Engineer: The target is a tail fiber domain-containing protein from Vibrio.

Target sequence: MNNFIVSIVSICAIYSGAAQANIGGICCPFSDSSMKNSISSLTYSEASQVLKLDSKKYTWKEDGSKDIGFIAQDVEKLFPELVHEREGKKTVDYDKLIAPILTIIKQQQAQIDILEDRINKNKH

Starting binder: NRSSSSRSKALLFLLLMNIRATQRLQEILERFEKDREGSDDPEERRDNERIRRLIEKRMDQIYSVFQAILAAIS

The predicted pose of the binder on its target:
């Protein structure tokens, strides 16, 4: 894990000075502020509920293929807004996990900065 | 329907940020252990143990985010 992950990060660090590649050329969903009410920041307390999700492995009944992911009923208990029902079965909007995960990663970076500063100050 | 390619790129970016956090903690832990090698002071050893546990807690949190990203990608 570490060597493979370090290699991927090194490639992206080289690329970080260039403009991010355009994520897509296909039309994006609407997200204009004029279409929204009660806009507020997602708190770390709210976002960190993602850390309570238990990643599952399973086999699809339809074709026997193996997969990993979340069980919709588990997601619904923590993030009901991400779960929809279609034809009696539950679906998970995995795209919406990007927002809480970003909030968590930002807090991780801040916590690492604080930890590093604490260690440097206690050095001698 | 929005392309799964756009979702994949956003999640890949989050994965790379999470990997960078892992690298930072590993570097911090390595420096911490080198700087504190051979301490005999009981109070210093107790404080070092608290800091080590905090580093380990942050690593566990990062691993949990990594698992969530992998689940969302697959």
């Amino acid at each position: 894990m570490n060597n493979f992950i370090v290699s991927i990060v090194s490639i992206c660090a080289i690329y970080s000075g260039a403009a991010q590649a355009n994520i897509g050329g296909i039309c994006c969903p609407f997200s204009d502020s004029s279409m929204k009410n009660s806009i507020s920041s997602l708190t770390y307390s709210e976002a960190s509920q993602v850390l309570k999700l238990d990643s599952k492995k399973y086999t699809w009944k339809e074709d026997g293929s193996k997969d990993i992911g979340f069980i919709a009923q588990d997601v619904e208990k923590l993030f009901p807004e991400l779960v929809h029902e279609r034809e009696g079965k539950k679906t998970v909007d995995y795209d919406k996990l990007i927002a809480p995960i970003l909030t968590i990663i930002k807090q991780q970076q801040a916590q690492i900065d604080i930890l590093e500063d604490r260690i440097n100050k206690n050095k001698h | 329907n929005r392309s799964s390619s756009s979702r994949s790129k956003a999640l890949l970016f989050l994965l790379l940020m999470n990997i960078r956090a892992t690298q930072r903690l590993q570097e911090i832990l390595e420096r911490f252990e080198k700087d504190r090698e051979g301490s005999d002071d009981p109070e210093e050893r107790r404080d070092n143990e608290r800091i080590r546990r905090l580093i380990e807690k942050r690593m566990d949190q990062i691993y949990s985010v990594f698992q969530a990203i992998l689940a969302a990608i697959s």

Analyst: All structures and changes in binding here are computed predictions, not measurements.

Engineer: With the starting binder as the reference, what does A21N do?

Analyst: It ranks higher and becomes the reference. In the binder's first helix, A21 only grazes target Q109 and I112. Asparagine reaches further, resting against target I112 and hydrogen bonding to the backbone of I105, which probably explains the gain.

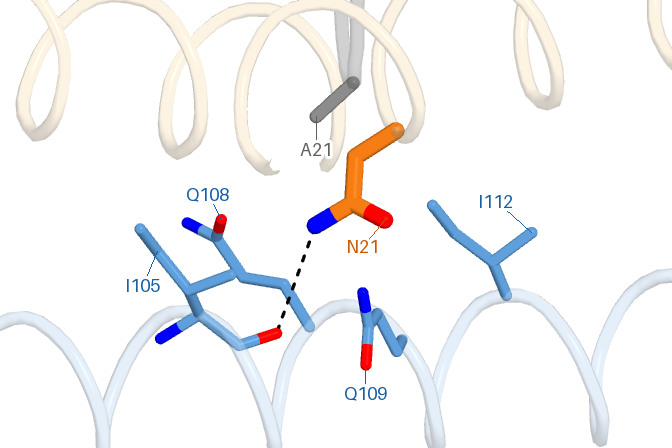
A21N near target I105, Q108, Q109 and I112, with the old side chain gray, the new one orange and target residues blue. Here and below, any dashes link polar atoms that lie close in one sampled model; the text counts only contacts that most of the models share.

Engineer: And F13M, in the same helix?

Analyst: The ranking is about the same, so F13 stays. Neither side chain has a lasting contact with the target.

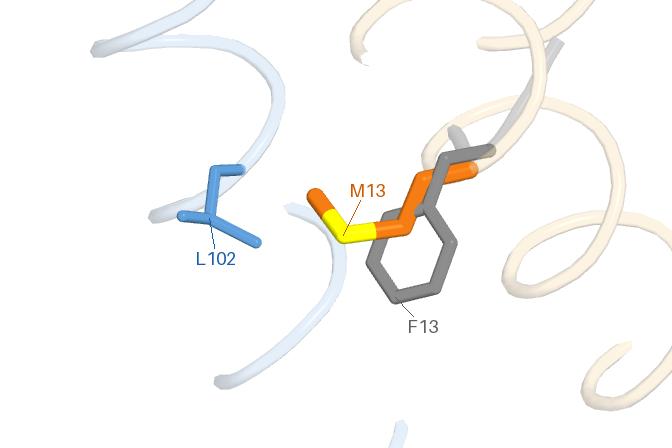
F13M beside target L102.

Engineer: What about S74Q, at the binder's tail?

Analyst: It ranks level with the reference and is not kept. Serine touches target I68 and hydrogen bonds to its backbone, while glutamine leans on target Y94 instead. That looks like an even trade.

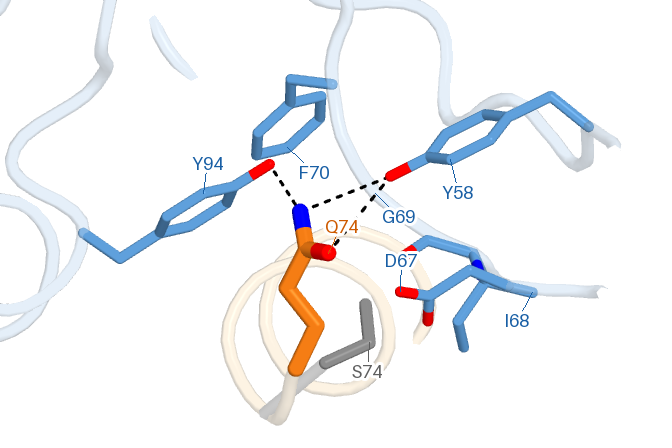
S74Q with target Y58, I68 and Y94 among the surrounding residues.

Engineer: How does E30P+E33D+I55V+Q67R fare?

Analyst: It ranks worse. In the second helix, the shorter V55 nearly loses target L115, and R67 lacks the backbone hydrogen bond that Q67 makes to target S55. Binder positions 30 and 33 have no steady contacts either way, but proline may disturb the first helix, where R31 loses its salt bridge to target E116. Any of these could contribute.

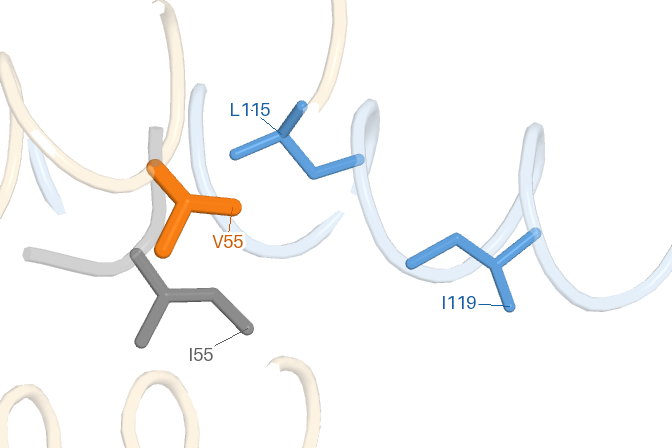
I55V near target L115 and I119.

Engineer: What happens with R50D+R58Q+S74Q?

Analyst: This ranks better, and all three edits carry forward. Binder R50 sits close to target R118, positive against positive, and aspartate turns that repulsion into a salt bridge. Binder D47 and I51 also engage R118 now. Q58 keeps the arginine's contact with target Q111, while Q74 retains the backbone bond to target I68 and reaches Y58 and Y94. Since S74Q alone is neutral, the charge reversal is a plausible cause, though it is not isolated.

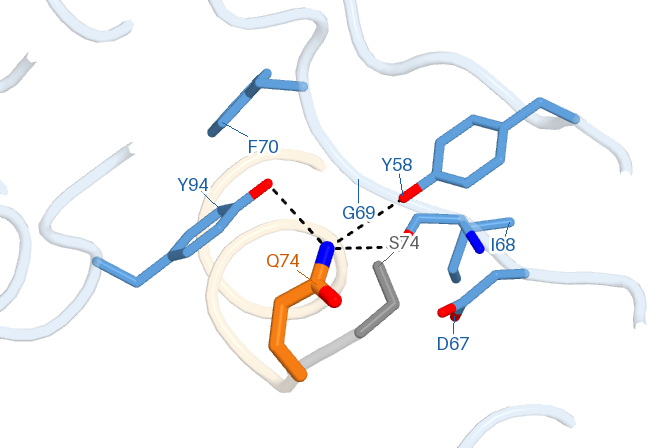
S74Q beside target Y58, I68 and Y94.

Engineer: And R2K, in the binder's opening loop?

Analyst: The rank hardly moves, so the reference stands. Neither arginine nor lysine holds on to the target in this pose.

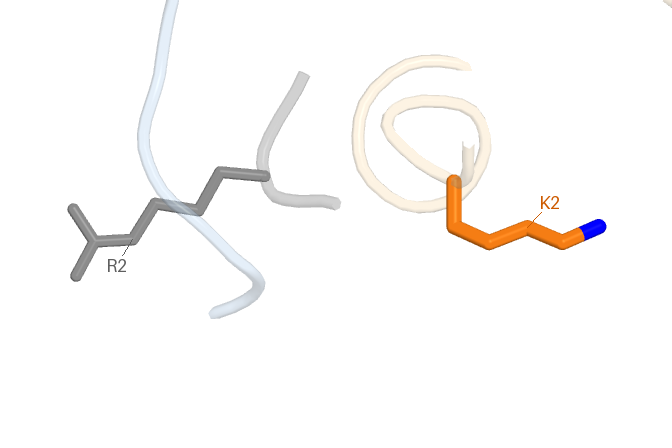
R2K, with the old binder laid onto the new pose and no target residue close enough to draw.

Engineer: What does S64A do?

Analyst: It ranks about the same and is dropped. Serine and alanine both merely brush target L51 from the second helix, so the hydroxyl seems to matter little.

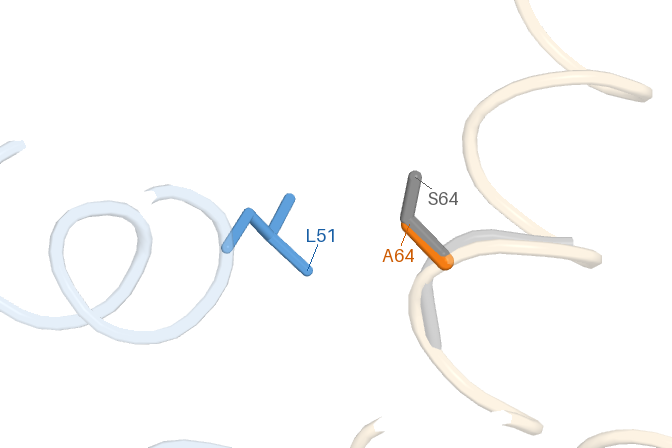
S64A next to target L51.

Engineer: How about S3V+R7G+L16K+V65I?

Analyst: That trial ranks higher and gives the new reference. Where S3 hardly reaches target D95, valine sits against both Y94 and D95. Neighbouring binder R2 now forms a salt bridge with target D67 and hydrogen bonds to Y58 and the I68 backbone, a backbone bond that binder Q74 loses. In the second helix, the larger I65 extends a hydrophobic contact from target I105 to I104 as well. These gains apparently outweigh losing the salt bridge from binder R7 to target D95. Position 16 stays out of contact.

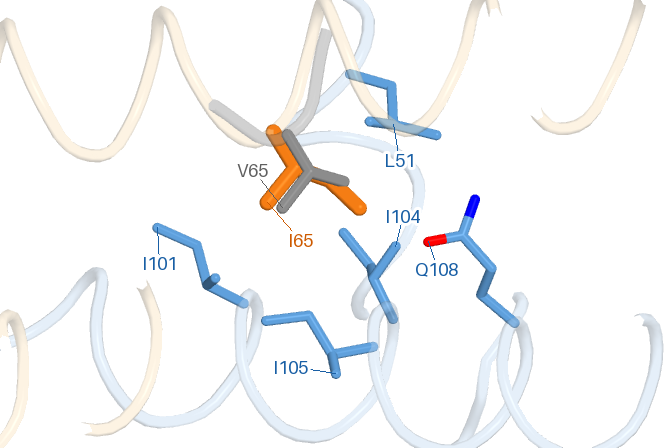
V65I among target L51, I101, I104, I105 and Q108.

Engineer: What comes of V3S+T22M+R36Y+I73T?

Analyst: It ranks lower. Serine at position 3 lets go of target Y94 and D95, and binder R2 loses its bonds to target Y58, D67 and I68. M22 adds target F4 to its I8 contact, and Y36 adds target I119 to N122, while position 73 stays unengaged. The loosened loop is the likeliest cost, suggesting that V3 helps seat it.

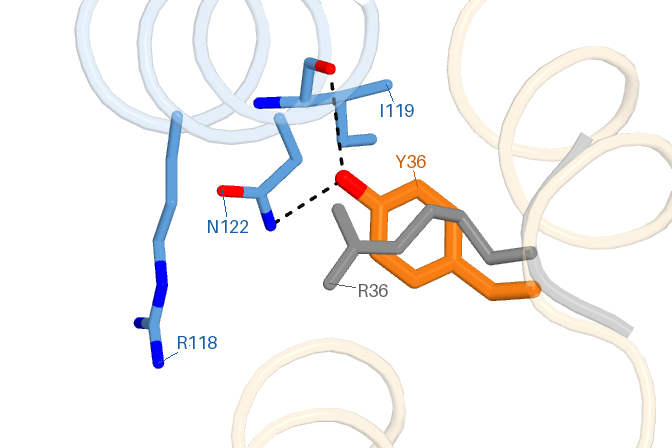
R36Y near target R118, I119 and N122.

Engineer: And R31E by itself?

Analyst: The ranking is essentially unchanged, and R31 stays. Arginine pairs with target E116, whereas glutamate pairs with target K123. With both charges within reach, one salt bridge seems to substitute for the other.

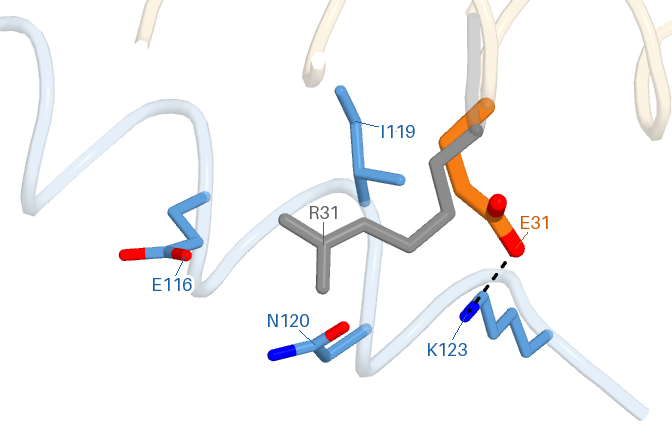
R31E with target E116, I119, N120 and K123.

Engineer: Where does Q26W+E44N+A72L land?

Analyst: It ranks worse than the reference. Binder Q26 touches target F4 and I5, but tryptophan keeps only I5. N44 loses a faint contact with target N122. L72 adds target L97 to Y94, yet binder Q67 loses its backbone bond to target S55. These mixed changes do not single out a cause.

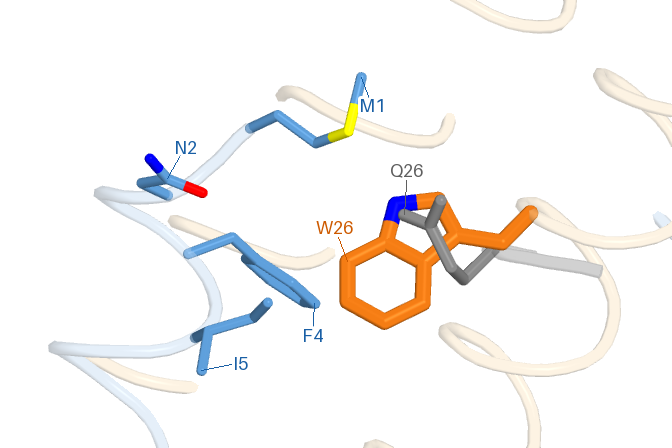
Q26W beside target M1, N2, F4 and I5.

Engineer: What about S4K+L11N+D35N?

Analyst: The design ranks lower, and its pose shifts. Each edit removes something: K4 loses serine's hydrogen bonds to target D95, polar N11 largely gives up leucine's hydrophobic contact with target I98, and neutral N35 loses the salt bridge to target K123. Binder R2 also loses its polar bonds. The costs cannot be separated.

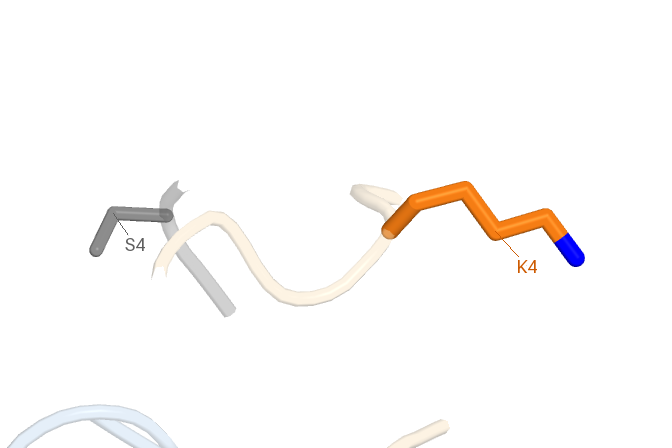
S4K, with the old binder overlaid on the new pose and no target residue near enough to show.

Engineer: How does F32Y+I65R+F66V compare?

Analyst: It ranks far worse. Binder R65 hydrogen bonds to target Q108, but places a charge among target I101, I104 and I105, where shedding water is probably costly. V66 nearly loses phenylalanine's contact with target I11, while Y32 still meets target I119. The salt bridge from binder D50 to target R118 also disappears. The arginine is a strong suspect, though it never appears alone.

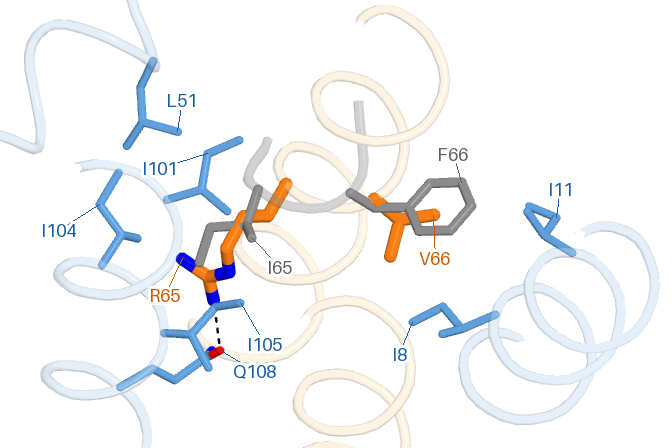
I65R+F66V with target I8, I11, I101, I104, I105 and Q108.

Engineer: And T22L+R36Q+I55F+A68T?

Analyst: It ranks about level, so none of it is kept. L22 holds the contact with target I8, F55 reaches target I119 as well as L115, and T68 settles against target F70 and I101, which alanine only skims. Meanwhile Q36 loses target N122, and binder Q58 loses its hydrogen bond to target Q108. Gains and losses may cancel.

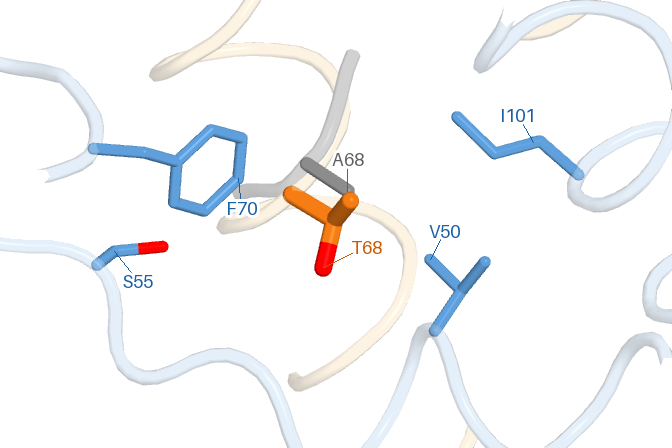
A68T among target V50, S55, F70 and I101.

Engineer: What does R2K+F32V+Q61I+A68I give?

Analyst: It ranks better and becomes the reference. Isoleucine at binder position 68 fills a hydrophobic patch of target V50, L51, F70 and I101 that alanine scarcely reaches. I61 keeps target L51 but gives up I104 and a hydrogen bond to Y44. K2 preserves the links to target D67, I68 and Y94 while losing Y58, and V32 still touches target I119. Filling the patch is the most plausible gain, but no trial isolates it.

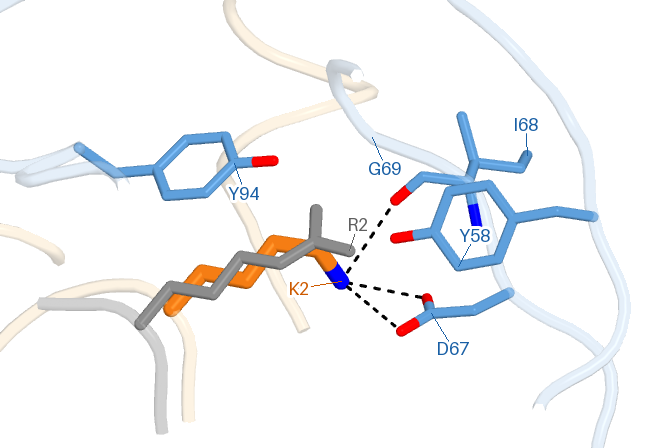
R2K near target Y58, D67, I68, G69 and Y94.

Engineer: How about S5A+S6A+R31E?

Analyst: There is no real change in rank, and the reference stays. Binder positions 5 and 6 lack steady contacts before and after. E31 exchanges a hydrogen bond to target N120 for a salt bridge with K123 and stays against I119, although binder V32 slips off that residue.

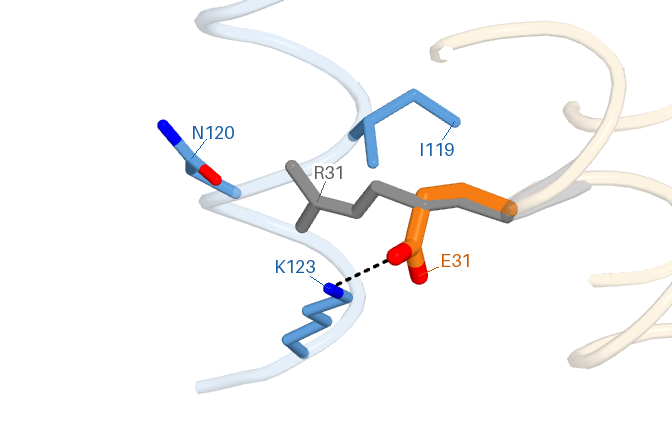
R31E beside target I119, N120 and K123.

Engineer: And F13M+R31E+A72L?

Analyst: This also ranks about the same and is not kept. M13 remains unengaged, and E31 again pairs with target K123. L72 reaches target F70, Y94 and L97, where alanine only grazes Y94. However, binder Q67 loses target S55 and binder A71 loses target G69, so leucine may gain its contacts at its neighbours' expense.

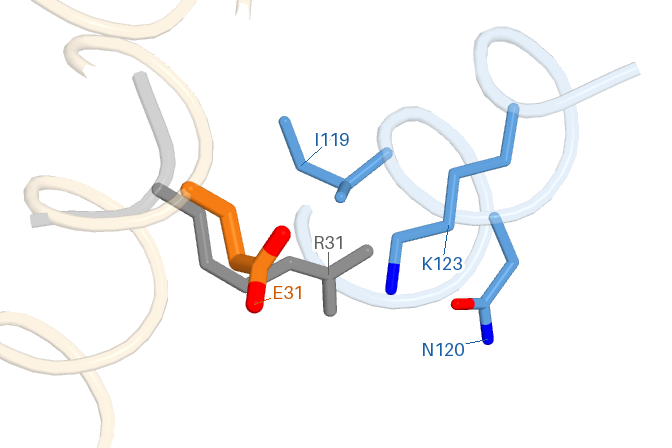
R31E with target I119, N120 and K123 around it.

Engineer: Which design is best overall?

Analyst: The one carrying A21N, R50D+R58Q+S74Q, S3V+R7G+L16K+V65I and R2K+F32V+Q61I+A68I. It ranks far higher than the start, and its interface is predicted with confidence.

Final binder: NKVSSSGSKALLFLLKMNIRNTQRLQEILERVEKDREGSDDPEERRDNEDIRRLIEKQMDIIYSIFQIILAAIQ

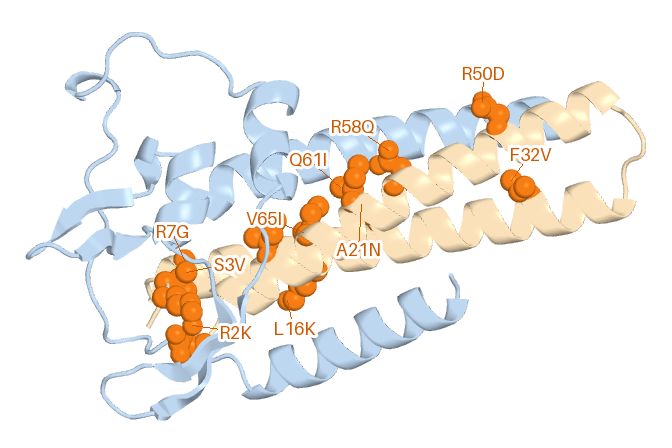
The whole final complex, with the target pale blue, the binder pale orange and side chains that differ from the start as orange spheres.

Engineer: So what does this target want from a binder?

Analyst: The predictions favor hydrophobic side chains along the target's long helix. Binder A10, L11, L14 and M17 cover target I98 through I105, I65 meets target I104 and I105, and binder L25, I28, V32, I51 and L54 cover target I112, L115 and I119. An isoleucine at binder position 68 suits the patch around target F70.

Around that core, they favor matched polar groups: asparagine at binder position 21, which bonds to target Q108 in the final design, acids at 47 and 50 facing target R118, and another at 35 facing target K123. In the opening loop, they favor a positive residue at 2 for target D67, valine at 3 against target Y94, and serine at 4 for target D95. Binder position 31 accepts either charge.

The cautions are inferences from combined edits. Avoid a charge at binder position 65, a positive residue at 50, polar or smaller replacements for L11 and F66, proline within the first helix, and edits that release the opening loop.